The binder covered a surface of a bacterial ASCH domain-containing protein where a loop carrying glycine, glutamate, tryptophan and leucine adjoins strand and helix residues.

Target: MPQFNFKKQFAPAVESGKKRQTIRAKRKDGRNPHVGDTLYLFVGLRTKGCRRLGEAICKEVHQITIDYTGINVDGEWLLTVAKNELARADGFNDYYEMKDFFRKEHGLPFEGLLYKW

Starting nanobody, numbered sequentially rather than by an antibody scheme: QVKLEESGGGLVQAGRSLRLSCAASEHLSRFKSMGWFRQAPGKERESVAVIVIEGGRTSYADSVKGRFTISRDNAKKTLYLQMNSLKPEDTAVYYCAARPRENLGQPSWGQGTQVTVSS

All structures were computed, and every effect on binding is a prediction drawn from them. Initially, binder F37, A97, R99 and P107 surrounded target W77, and binder S33 hydrogen-bonded to the backbone of target G75. Binder R57 and E44 formed salt bridges with target E76 and K99, respectively. Each trial edited the binder and was compared with the reference, the best design so far.

Trial 1, K32->D + V52->I, gave a large predicted loss. K32 in CDR1 had rested against target G75, and V52 in CDR2 against E76, but the variant could not be placed reliably. The new aspartate may have been repelled by the acidic target loop.

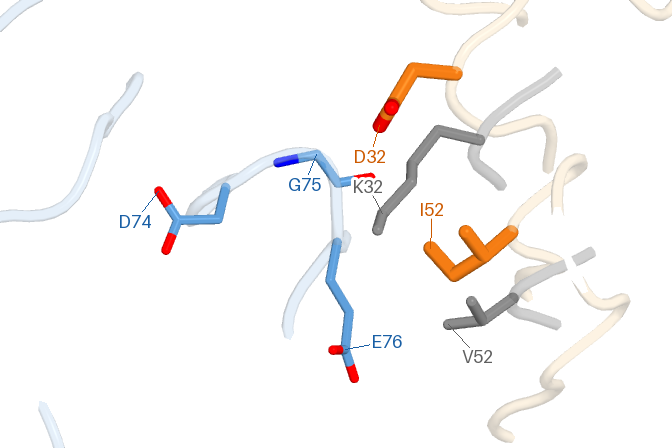
K32->D + V52->I near target D74, G75 and E76, with old side chains gray, new ones orange and target residues blue. Each close-up shows one of several predicted models, with close polar atoms joined by dashes; the text counts only contacts that most of the models share.

In trial 2, V50->F + R99->F + G105->Y was a much poorer predicted binder. V50 in CDR2 had touched target L79, while in CDR3, R99 had lain across N72, G75 and W77 and G105 had grazed E111. No dependable complex emerged to show which aromatic was responsible.

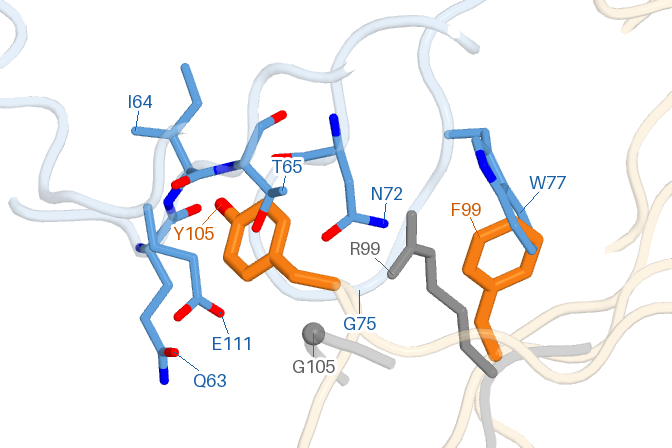
R99->F + G105->Y laid onto the reference pose, near target N72, W77 and E111.

P107->A, in trial 3, produced a predicted gain and became the reference. Like proline, alanine touched target W77 from CDR3. That contact did not explain the gain, although removing the ring may have relaxed the backbone.

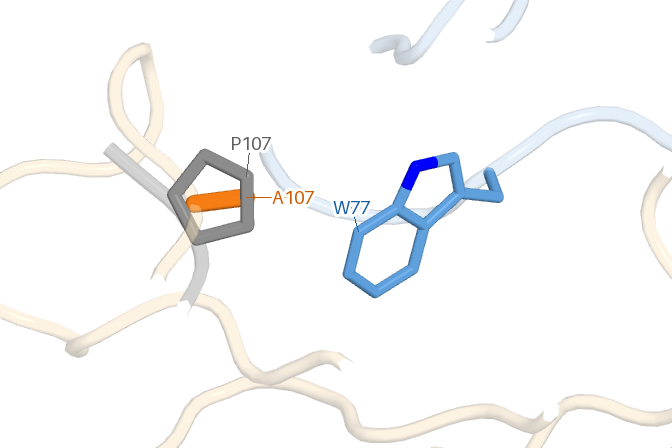
P107->A beside target W77.

Trial 4, S33->G + L104->Q, underperformed badly in silico, with no trustworthy pose. Glycine removed the CDR1 hydroxyl that bonded to target G75, and glutamine put a polar amide where CDR3 leucine had covered D74 and G75. Either could have loosened the hold on this turn.

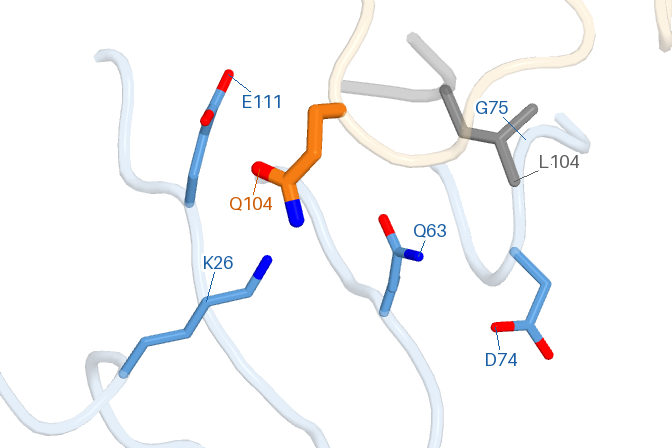
L104->Q laid onto the reference pose, near target D74 and G75.

In trial 5, R99->Y + L104->Y + A107->S was expected to reduce affinity sharply. These CDR3 positions had together lined target N72, D74, G75 and W77. Placement became uncertain, perhaps because the tyrosines crowded the loop.

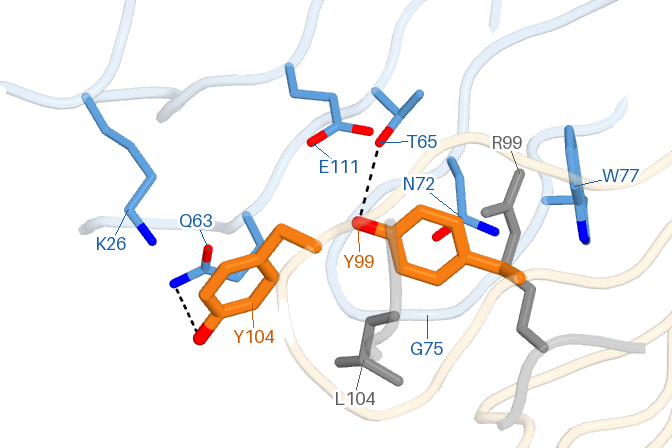
R99->Y + L104->Y near target N72, G75 and W77.

Trial 6, P100->F, left predicted binding essentially unchanged and was not retained. Neither residue made lasting target contact from this CDR3 position, so the added hydrophobic surface apparently went unused.

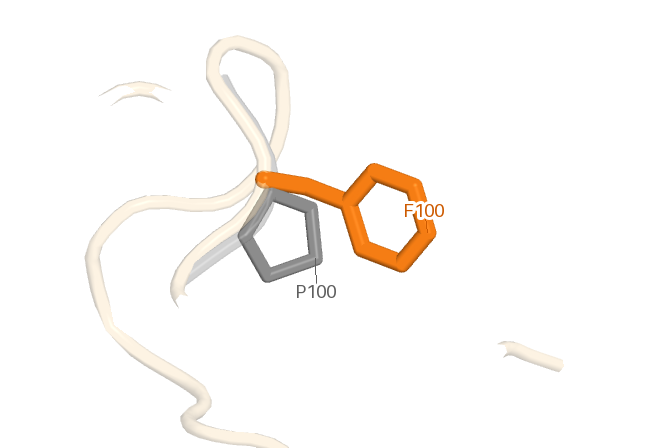
P100->F, with no target residue close enough to draw.

For S33->D + A107->V, trial 7 returned a large predicted loss and an unresolved binding mode. Aspartate ordinarily cannot donate a hydrogen bond as S33 may have done to target G75, and valine added branching beside W77.

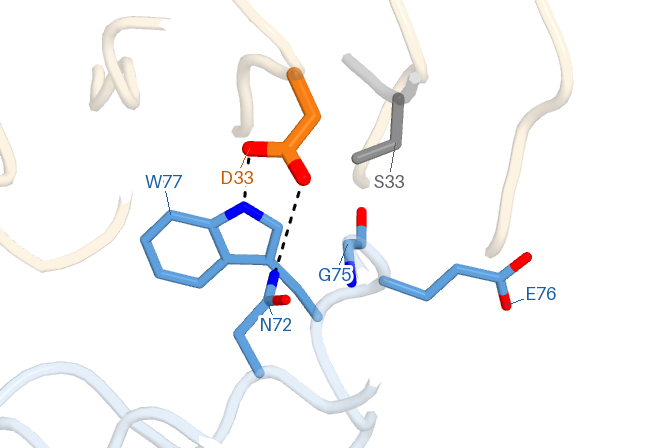
S33->D near target G75, E76 and W77.

A98->F + L104->Y made trial 8 a far poorer predicted binder. A98 in CDR3 had only brushed target W77, and L104 had covered D74 and G75. The rings may have been too bulky, but no credible pose was available to check.

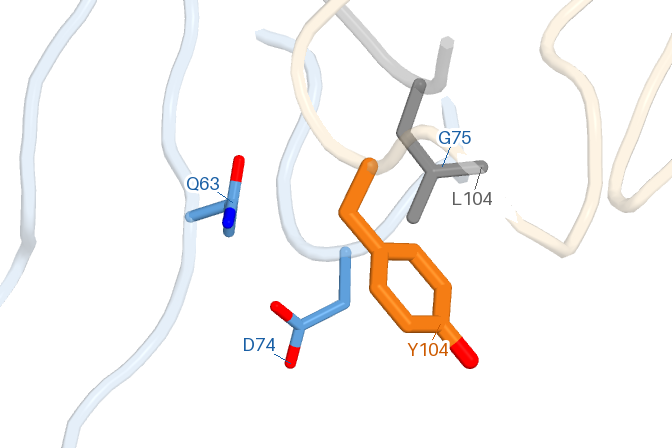
L104->Y near target Q63, D74 and G75.

Trial 9, R57->Q + L104->R, also fell far behind in silico and could not be positioned with confidence. Neutral glutamine gave up the CDR2 salt bridge to target E76, and any attraction between R104 and target D74 apparently did not compensate.

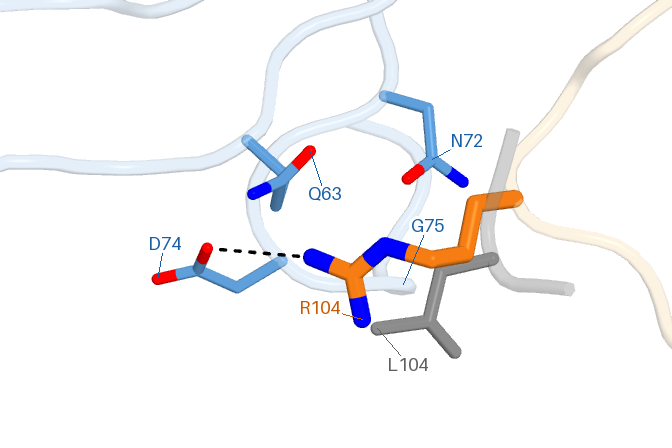
L104->R near target N72, D74 and G75.

In trial 10, S29->D + V50->I + G105->Y outperformed the reference in silico and replaced it. Whereas G105 had skimmed target T65 and E111, tyrosine lay against K26, Q63, I64, E111 and G112 and hydrogen-bonded to the G112 backbone. I50 touched target W77 instead of L79, and CDR1 position 29 remained off the interface. Binder R99 and the L104 backbone gained hydrogen bonds to target N72, L104 reached Q63, and S33 lost contact with W77. Tyrosine's broad ring and hydroxyl offered the likeliest explanation, though the edit was not isolated.

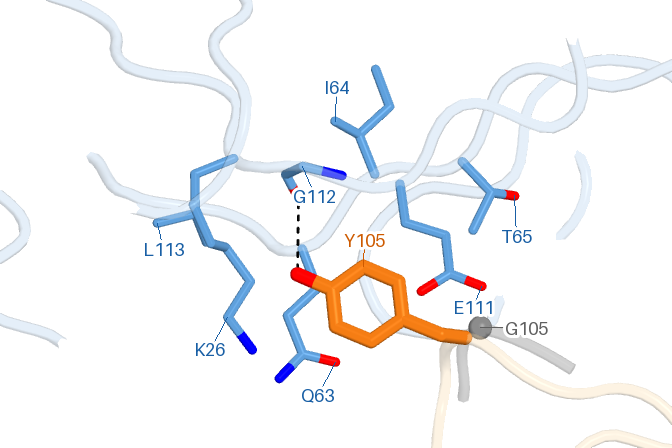
G105->Y among target K26, Q63, I64, E111 and G112.

Trial 11, R99->H + L104->K, brought a large predicted loss. Histidine still touched target N72, G75 and W77 but lacked arginine's hydrogen bond to N72. Lysine kept none of leucine's contacts, and binder Y105 lost K26, Q63 and its bond to G112. New framework contacts, from R45 to target T69 and S47 to the L78 backbone, suggested that the binder had shifted as CDR3 loosened.

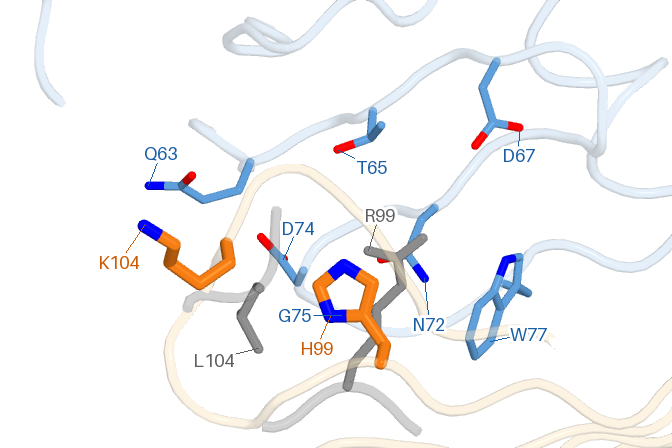
R99->H + L104->K near target N72, D74, G75 and W77.

I50->F + L104->Y + Y105->F, in trial 12, was expected to reduce affinity greatly and yielded no reliable complex. It enlarged the side chains facing target W77 and the D74–G75 turn, and removed the hydroxyl available to bond with G112.

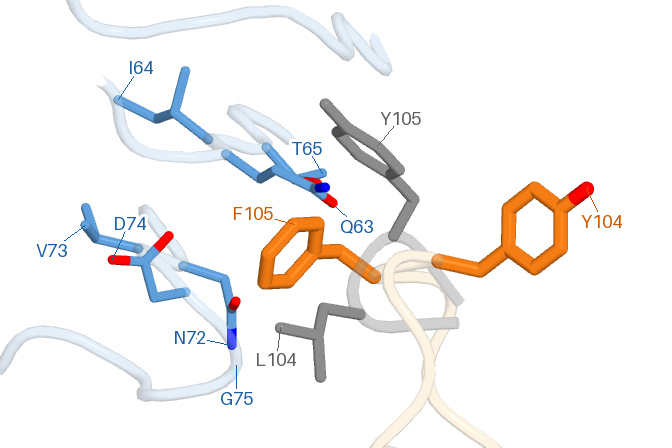
Y105->F + L104->Y near target Q63, I64, D74 and G75.

In trial 13, S33->P + L104->P + Y105->R underperformed severely in silico, leaving the pose undetermined. The prolines could have distorted both binder loops around target G75, while arginine replaced a well-seated ring with positive charge near target K26.

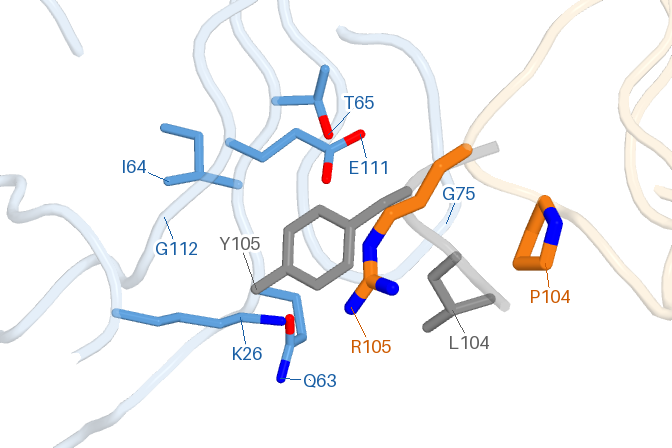
Y105->R + L104->P near target K26, G75, E111 and G112.

Trial 14, S33->N + S59->A + L104->Y, was a much poorer predicted binder with no settled orientation. Both residues flanking target G75 grew, possibly beyond the space available, and the CDR2 serine touching L79 lost its hydroxyl.

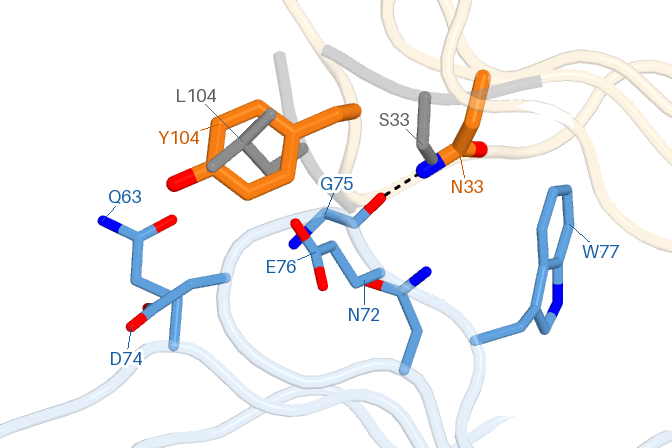
L104->Y + S33->N near target D74, G75 and W77.

With S33->N + V52->T, trial 15 showed another large predicted loss, and placement was again doubtful although L104 remained. Asparagine may have been too long to reproduce serine's bond to target G75, and threonine made the contact with E76 more polar.

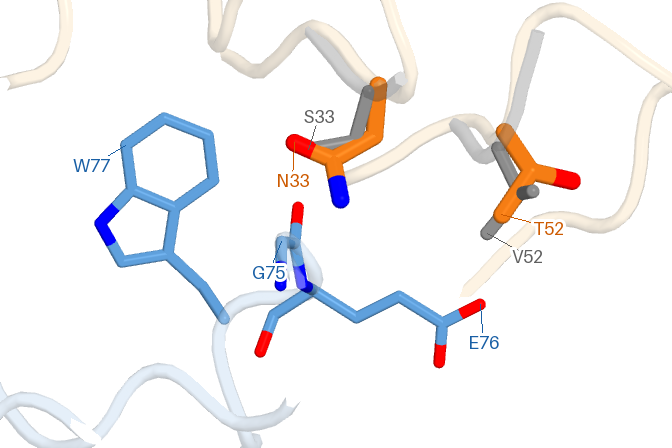
S33->N + V52->T laid onto the reference pose, near target G75, E76 and W77.

S33->R + S59->T + L104->F, in trial 16, was expected to reduce affinity steeply. All three enlarged side chains that had met target G75 or L79. Crowding was plausible, but the modeled complex was too uncertain to confirm it.

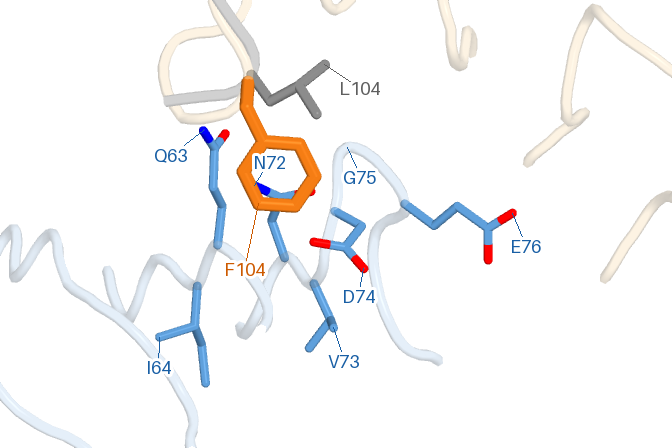
L104->F near target Q63, D74 and G75.

Trial 17, V52->H, gave a predicted loss. Histidine kept valine's contact with target E76 and added a hydrogen bond to it, but binder L104 lost contact with Q63. The extra bond may not have repaid the cost of accommodating a larger, polar ring.

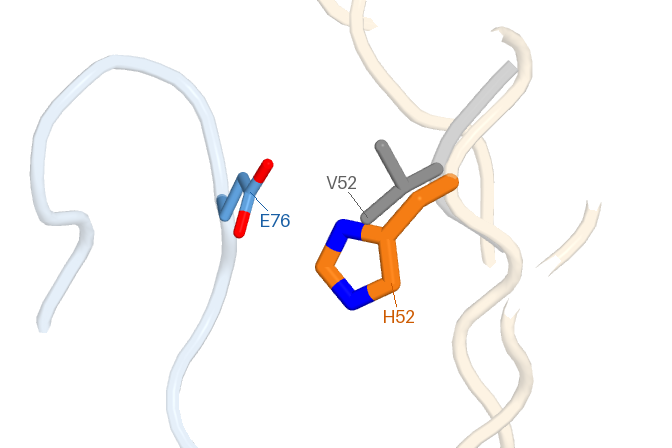
V52->H beside target E76.

In trial 18, P100->F + A107->D was expected to enhance affinity and became the reference. F100 stayed clear of the target, while D107 gave up alanine's contact with W77 and approached the like-charged target D67. Binder R99 switched its hydrogen bond from N72 to T65, and the L104 backbone bond to N72 disappeared. These contacts did not explain the gain. The earlier neutrality of P100->F pointed toward D107, but that test used a different reference.

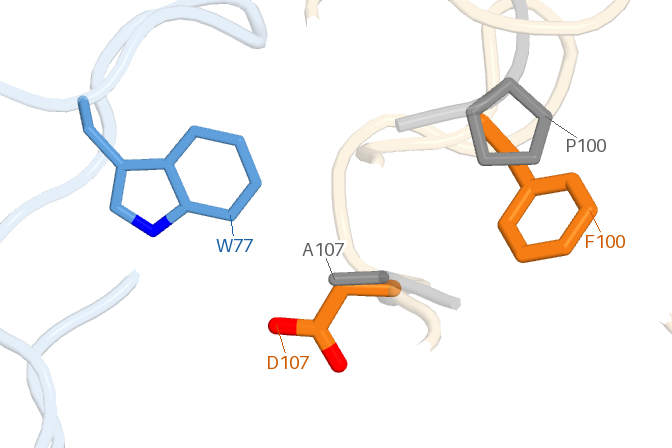
A107->D + P100->F, with target W77.

This design was the best overall and a far better predicted binder than the start, with a confidently modeled interface. It carried S29->D + V50->I + P100->F + G105->Y + P107->D.

Final nanobody: QVKLEESGGGLVQAGRSLRLSCAASEHLDRFKSMGWFRQAPGKERESVAIIVIEGGRTSYADSVKGRFTISRDNAKKTLYLQMNSLKPEDTAVYYCAARFRENLYQDSWGQGTQVTVSS

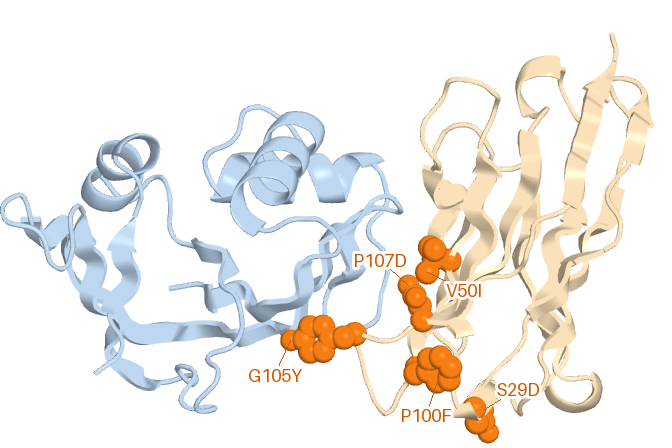
The final complex, with the target pale blue, the binder pale orange and side chains differing from the start as orange spheres.

Against this target, the predictions favored enclosing W77 with binder F37, I50, A97 and the long R99 side chain. They favored a small hydroxyl at binder position 33 and leucine at 104 around target G75, and tyrosine at 105 to cover the patch around Q63, E111 and G112. Compact valine at 52 suited target E76, while binder R57 and E44 supplied complementary charges to E76 and K99. At 107, alanine was preferred to proline, and aspartate was accepted despite nearby target D67.

The predictions disfavored histidine at 52 and every variant that replaced S33, R99 or L104 or put phenylalanine at 50. The latter changes always came with other edits, so their individual costs remained unknown.